Substitutions in a nanobody against the activator of osmoprotectant transporter ProP

Our target was the activator of osmoprotectant transporter ProP: MKSMNTSTTTQPEAVEPATAAAAPTAAPTPRALLKQLQTQFPAFRDFLPLSIGIDKQLLAVMPELDRKTMRTALGIHTGSLRYLKVMEKAKVRHNLDGTPGAEVTDTHRAHATEVLKERYKKEAERKKAERDAKAAEEAARVRADKLNQLAAKFSRKG

Our starting binder was this nanobody, numbered sequentially along its chain: EVQLVESGGGLVQPGGSLRLSCAASGFTFSTYVMSWVRQAPGKGLEWIGRIFSLGYTRYNPSLESLVTISRDNSKNTLYLQMNSLRAEDTATYYCARDKLKVHEGKAYLVMDVWGQGTTVTVSS

Computed backbone of the complex, before any changes:
Amino acid sequence: MKSMNTSTTTQPEAVEPATAAAAPTAAPTPRALLKQLQTQFPAFRDFLPLSIGIDKQLLAVMPELDRKTMRTALGIHTGSLRYLKVMEKAKVRHNLDGTPGAEVTDTHRAHATEVLKERYKKEAERKKAERDAKAAEEAARVRADKLNQLAAKFSRKG
Amino acid sequence: EVQLVESGGGLVQPGGSLRLSCAASGFTFSTYVMSWVRQAPGKGLEWIGRIFSLGYTRYNPSLESLVTISRDNSKNTLYLQMNSLRAEDTATYYCARDKLKVHEGKAYLVMDVWGQGTTVTVSS
Repeated sequence: MKSMNTSTTTQPEAVEPATAAAAPTAAPTPRALLKQLQTQFPAFRDFLPLSIGIDKQLLAVMPELDRKTMRTALGIHTGSLRYLKVMEKAKVRHNLDGTPGAEVTDTHRAHATEVLKERYKKEAERKKAERDAKAAEEAARVRADKLNQLAAKFSRKG
Repeated sequence: EVQLVESGGGLVQPGGSLRLSCAASGFTFSTYVMSWVRQAPGKGLEWIGRIFSLGYTRYNPSLESLVTISRDNSKNTLYLQMNSLRAEDTATYYCARDKLKVHEGKAYLVMDVWGQGTTVTVSS
């Protein structure tokens, strides 16, 4: 594996201009950006608890990111059930490359638990409403079929 | 074993176009940032640009009007399209795999695996 130039001390990490332009010029949608982040970066890919400064780390490697788009993508990710479940039990936040950083506070874990409780409550309410509506629709269909059978029976005898 | 193998180099006339390929193996290509770099005879390395997993690209400003980087994750292949070639574009062209590093909260990319290179000669 290390048969080619693998020395990082001689690699020109600073050769790349910090202002190198992105092509395409159009900012991606927040969901498209999130998919890119979840594919590219270990911290997003593995749903690790994110460093507080993760936005600064993203801008360091992708400096042309639109900040509004980035904030929206981060919000979608950190507001997801999967991320909140991770944060409930989280002890350490992680940098963009997946390496560990600062600790997760008890306050942050408790907040994740509270948000999850609300999400589970709302989901249970929605699923119950869906089942009730489906049962009512099915009961109505069965009653209609029964009435149609009775109507057809009387029509034939009429 | 991680390998990068460039191809598509050769002789081209000024004003011409050329597409280089880089075949990747031994790693999960679709999760890595990839770069193109070139070295003209007797000169230092010149970074051309990079492409992220789903197509976000960055280019060296001096070259961005001449080049387009693309990738096909299903074929583990990186591409460099070059147009309007000039004699000064004569160089050995390398593909490289970028590794994300974070040090003291700051993120950056370093090229950790390189191909052998493919030579492009622009001449009448």

Structures and outcomes alike were computed rather than measured, with each substitution's effect inferred from the predicted interface.

We began with Y56E, using the starting nanobody as the template, meaning the best design so far. In the binder's CDR2, Y56 lay against target M62 and hydrogen-bonded to target E64. The resulting design was predicted to bind more loosely than the template. It took a different pose, with the glutamate beside target P63 and hydrogen-bonded to target E64. Losing the aromatic ring probably hurt, and bringing negative charges together may have added to the cost.

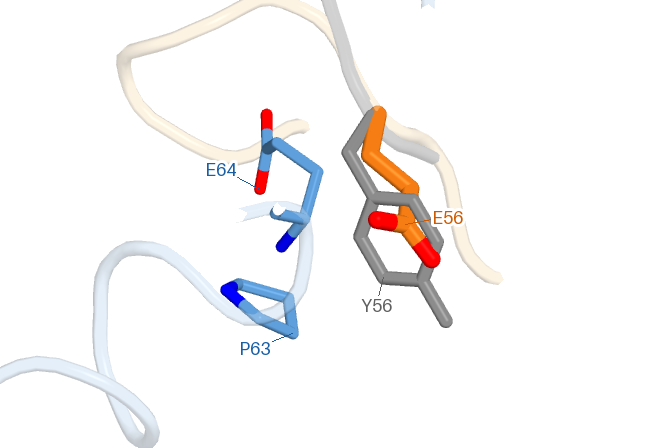
Y56E near target P63 and E64, with the old binder laid onto the new pose, the old side chain gray, the new one orange and target residues blue. Each close-up shows one of several predicted models, with close polar atoms joined by dashes; the text follows the consensus of the predictions, so the two can differ.

Next came L100S, in CDR3, where the leucine nestled against target F41, L96 and D97. Predicted engagement of the target was greatly reduced, and the binder could not be placed reliably. Serine is small and polar, so it likely left the greasy side chains of target F41 and L96 without a partner.

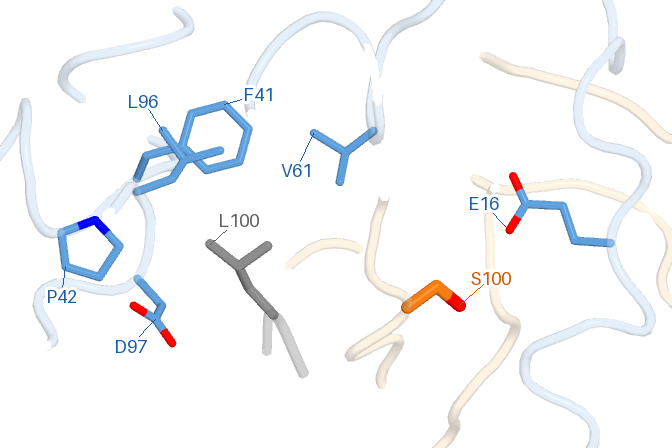
L100S laid onto the earlier pose, near target F41, V61, L96 and D97.

T57M changed a CDR2 threonine that had no lasting contact with the target. Its effect on modelled binding was neutral, and the template stayed as it was. The methionine reached target A23, but meeting so small a side chain apparently added little.

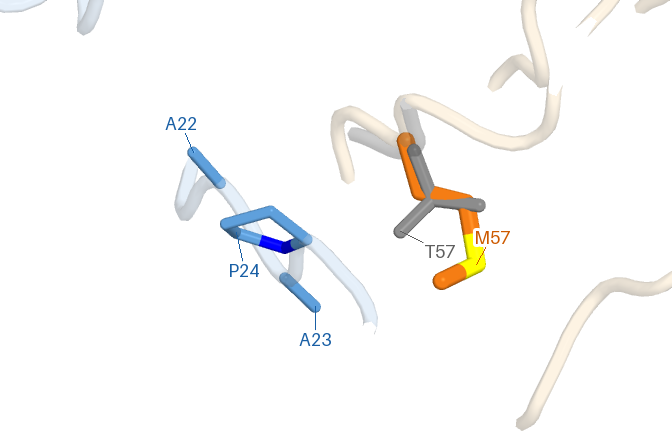
T57M beside target A22, A23 and P24.

Y56V+T57I replaced that same threonine together with the tyrosine that met target M62 and E64. The pair was predicted to weaken binding. In a shifted pose, V56 touched target P24 and E64, and I57 made a main-chain hydrogen bond with target A21. Meanwhile, binder V33 and the S53 backbone let go of target Q40, and binder W47 left target E16. Losing the tyrosine was a plausible cause, although neither substitution was tested alone.

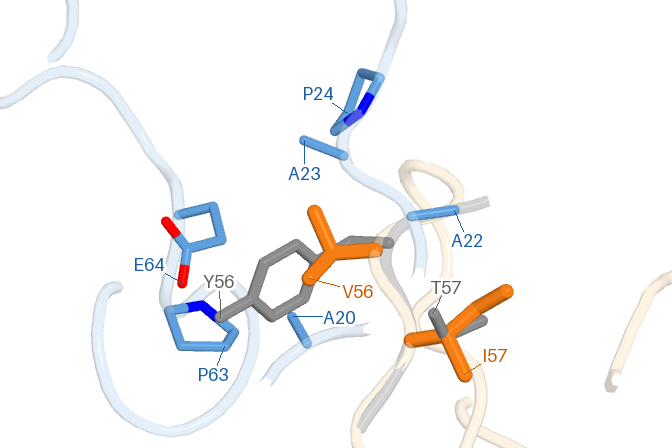
Y56V+T57I near target A23, P24 and E64, with the old binder laid onto the new pose.

With F52I we turned to a CDR2 ring that rested on target Q40, F41 and M62. Putting it into the template loosened the predicted grip. Isoleucine kept only target M62, and as the pose shifted, binder V33 and the S53 backbone lost target Q40, while binder L54 lost target K35. Hydrophobicity alone seemed insufficient here, perhaps because it took a broad, flat ring to span the patch.

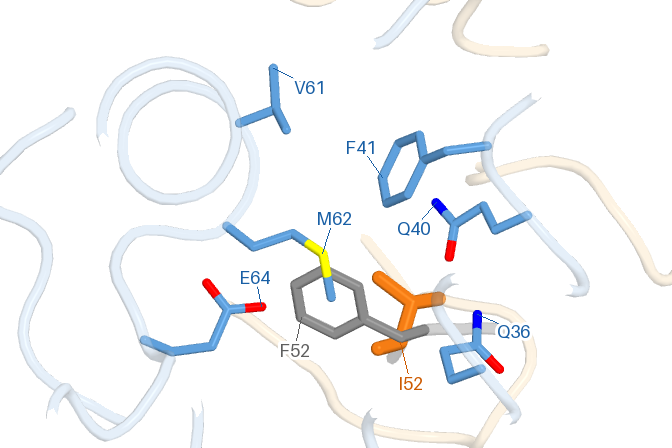
F52I among target Q40, F41, V61 and M62.

Y56P brought us back to the tyrosine beside target M62 and E64. This design came out as a looser binder than the template in the prediction. Proline met target T25 and E64 in a shifted pose. The framework gained contacts with target P12 and A14, but binder F52 lost target Q40 and M62. Glutamate, valine and proline had now all fallen short, suggesting that this site suited a ring bearing a hydroxyl group.

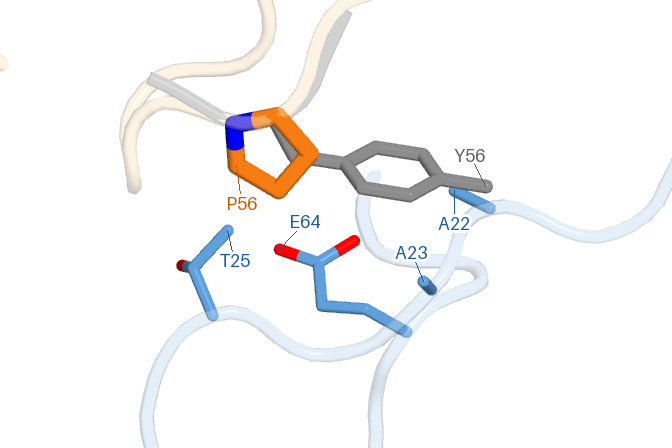
Y56P near target T25 and E64, with the old binder laid onto the new pose.

R97H+L109S altered CDR3, where R97 had no regular target partner and L109 leaned on target V61. Modelled engagement fell far below the template's, and no trustworthy pose emerged. Serine may have removed a useful hydrophobic contact, or histidine may have disturbed the loop's support; this design could not separate the two.

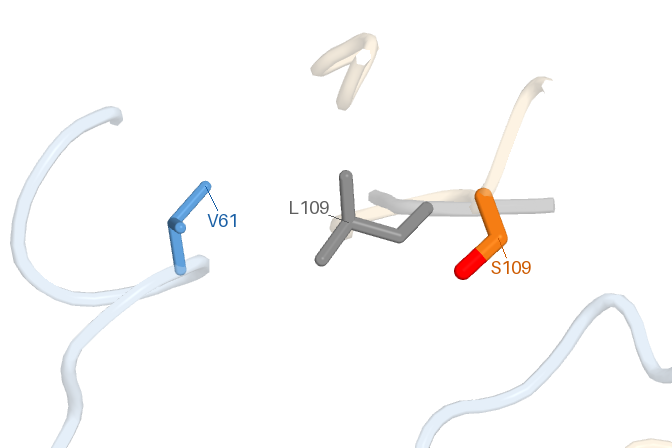
L109S beside target V61.

In T57M+V102R, the substitution at the uninvolved CDR2 threonine was paired with one in CDR3. There, V102 fitted against target Q57, N95 and D97, with a backbone hydrogen bond to D97. The computed effect on binding was severely detrimental, leaving no dependable pose. Since T57M alone had been neutral, suspicion fell on the arginine, which was probably too long for the valine's niche, even with an acidic residue nearby.

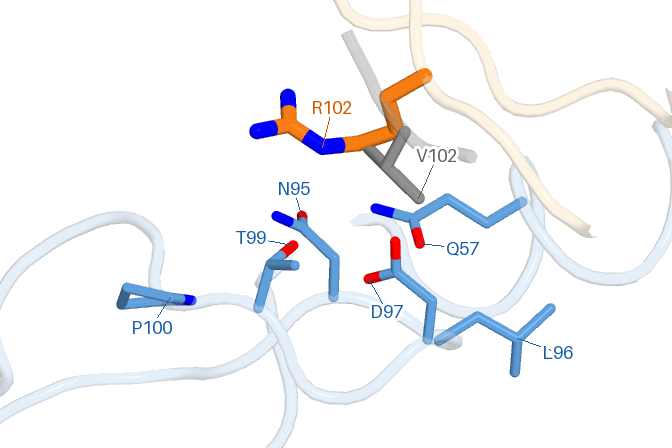
V102R among target Q57, N95, L96 and D97.

M111V shortened a CDR3 side chain that made no consistent contact with the target. It was predicted to leave binding about unchanged, and was not carried forward. The valine only grazed target Q11, so little seemed to depend on this side chain in that template.

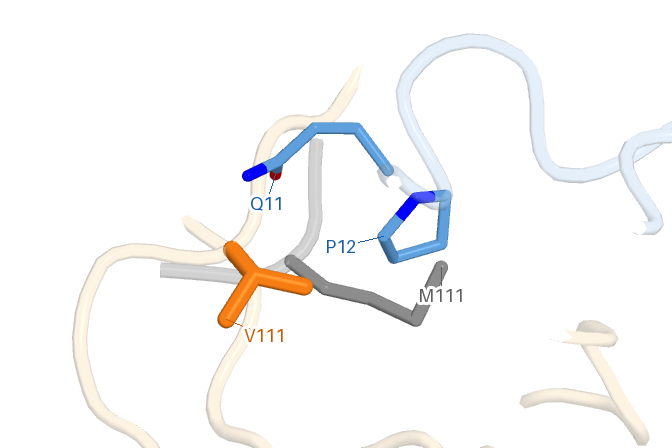
M111V near target Q11 and P12.

G55E gave a side chain to a CDR2 glycine that just brushed target Q36. Adding it improved the predicted grip, and this design became the template. The glutamate itself still only brushed Q36, but nearby binder S53 gained a hydrogen bond to that target residue. The benefit may therefore have been indirect, since replacing a flexible glycine can settle a loop and position its neighbours.

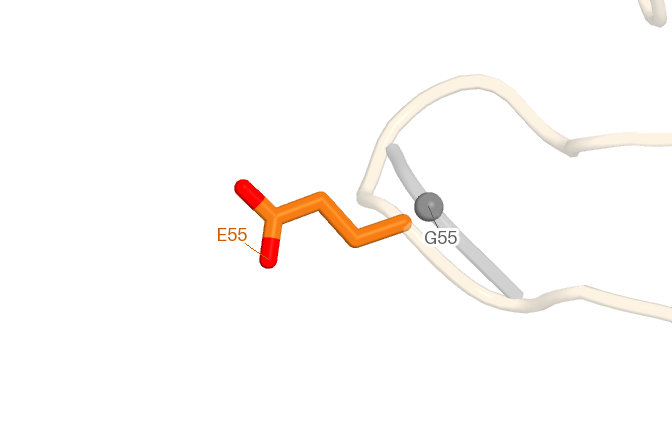
G55E, with no target residue close enough to be drawn.

V110G removed a CDR3 side chain with no stable target contact. The resulting nanobody was predicted to be a far looser binder than the new template, and its placement was uncertain. Direct contacts did not explain this. One possibility was that valine held the loop in shape, right next to binder L109, and that glycine made it too mobile.

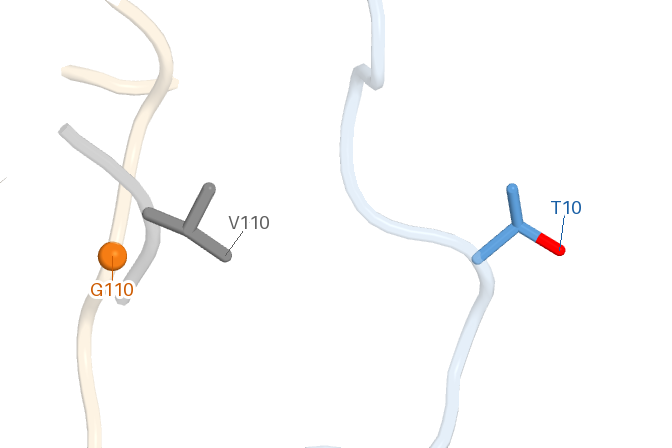
V110G near target T10.

D112N took the charge off another CDR3 residue without a steady partner on the target. Predicted engagement was comparable to that of the template, which we kept. Asparagine found no lasting partner either, suggesting that this charge mattered little to the interface.

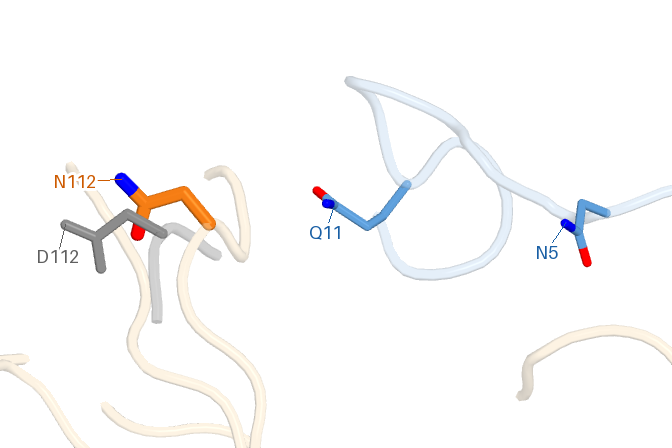
D112N near target N5 and Q11.

S30R+T57K introduced positive charges in CDR1 and CDR2, where S30 had skimmed target T39, and T57 now lay lightly against target A23 and T25. The effect on predicted binding was favorable, and both substitutions joined G55E in the template. R30 still only skimmed T39, and K57 held no persistent contact, but binder M111 and W114 gained contacts with target A14. Neither new side chain formed a salt bridge, so the gain may have come from a subtle adjustment of the interface, and neither could be credited alone.

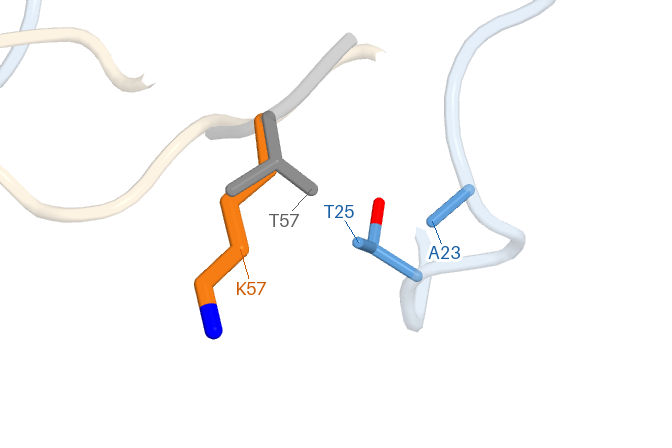
T57K near target A23 and T25.

Y32S+V33Q changed neighbouring CDR1 residues, each in faint contact with target Q40. Together they were predicted to weaken binding. S32 had no steady contact, and Q33 only brushed target Q40, F41 and V61. More tellingly, binder T31 and S53 lost their hydrogen bonds to target Q40. The original pair probably helped to hold those residues in place.

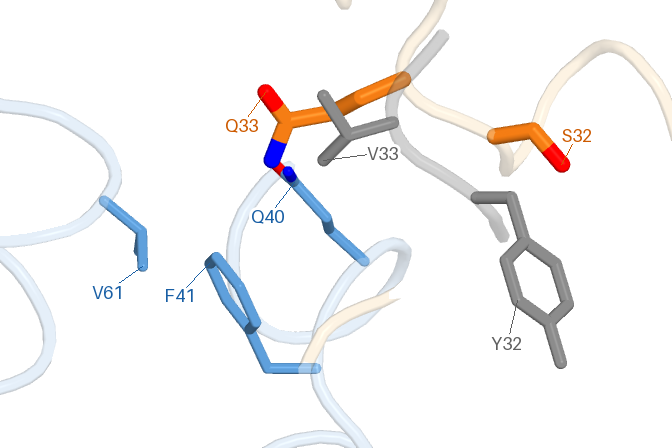
Y32S+V33Q beside target Q40, F41 and V61.

S53T added a methyl group to the CDR2 serine that hydrogen-bonded to target Q36 and, through both side chain and backbone, to target Q40. In the model, this greatly loosened the template's grip. Threonine kept the bond to Q36 and still touched Q40, but no longer hydrogen-bonded to it. Binder T31 also lost its bond to Q40, while binder F52 and P61 lost target F41 and A21, respectively. There was apparently too little room for a branched side chain.

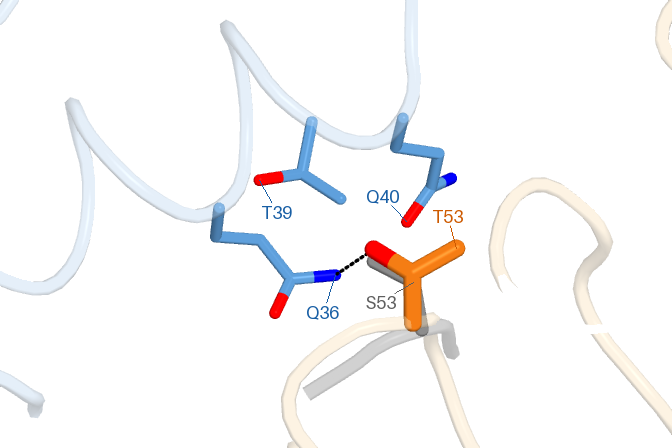
S53T among target Q36, T39 and Q40.

V102N+G105V changed the CDR3 valine lying against target Q57, N95 and D97, and the glycine whose backbone bonded to target Q57. This design was predicted to bind far more loosely than the template, with no reliable pose to inspect. Asparagine, like arginine before it, may have been a poor match for a site suited to a compact nonpolar group. Valine at binder position 105 could equally have strained the loop.

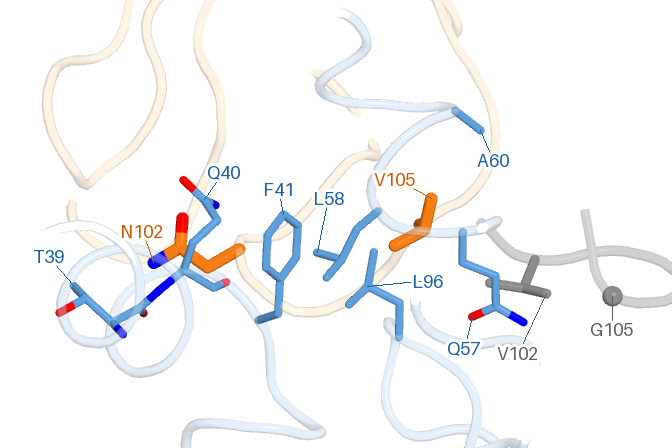
V102N+G105V laid onto the earlier pose, near target Q57, A60 and L96.

K57M+R58Y removed positive charges from CDR2. K57 had no firm contact, whereas R58 formed salt bridges with target E16 and E64 and touched target A22 and P63. Computed engagement was comparable to the template's, so the pair was not adopted. M57 grazed target A21 through P24, and Y58 lay against target A20, M62 and P63. Binder Y56 gained target L33 but lost its hydrogen bond to target E64, and some framework contacts disappeared. New packing may have roughly repaid the lost polar interactions.

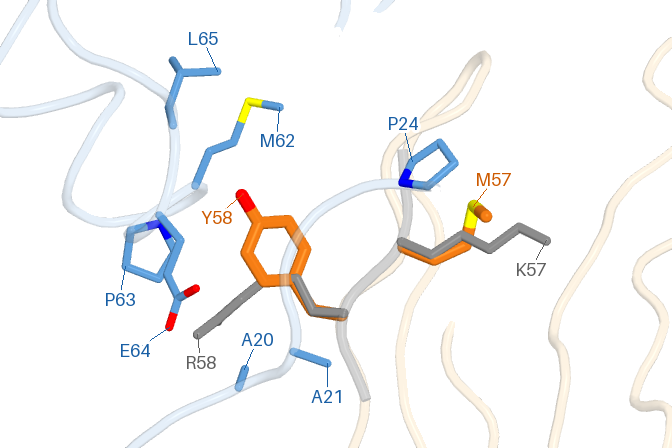
K57M+R58Y near target A20, A21, M62, P63 and E64.

The best design overall therefore carried S30R+G55E+T57K: EVQLVESGGGLVQPGGSLRLSCAASGFTFRTYVMSWVRQAPGKGLEWIGRIFSLEYKRYNPSLESLVTISRDNSKNTLYLQMNSLRAEDTATYYCARDKLKVHEGKAYLVMDVWGQGTTVTVSS

It was predicted to bind far better than the starting nanobody, although confidence in its modelled interface was only moderate.

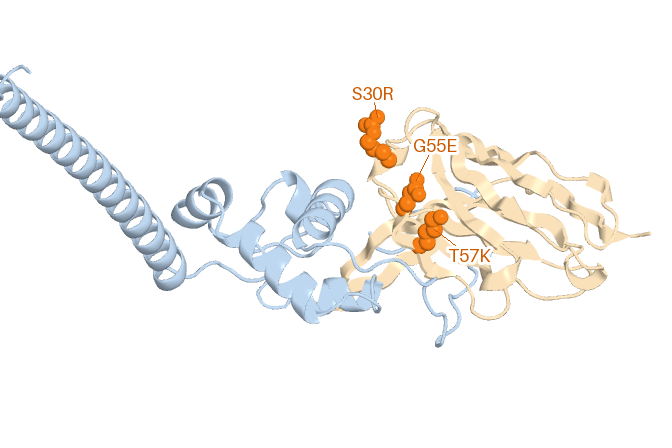
The whole final complex, with the target pale blue, the binder pale orange and the side chains of S30R+G55E+T57K as orange spheres.

So what did this target want from a binder? In CDR2, the predictions favored aromatic rings at F52 and Y56 around target M62, and a small, unbranched serine at position 53 to hydrogen-bond with target Q36 and Q40. In CDR3, they favored nonpolar L100 against target F41 and L96. They also pointed to keeping compact V102, G105 and hydrophobic L109, though that evidence came from paired substitutions. Binder R50 and R58 supplied positive charge for the target's glutamates, but R50 was never varied, and tyrosine could stand in at position 58 alongside K57M.

The predicted gains arose at the rim of the interface, from glutamate at binder position 55 and the basic pair at positions 30 and 57. The predictions argued against removing the CDR2 rings, crowding the hydrogen bonds around target Q40, or making the CDR3 anchors polar. They also favored preserving binder V110 and the Y32 and V33 pair, which hardly met the target but may have shaped the loops that did.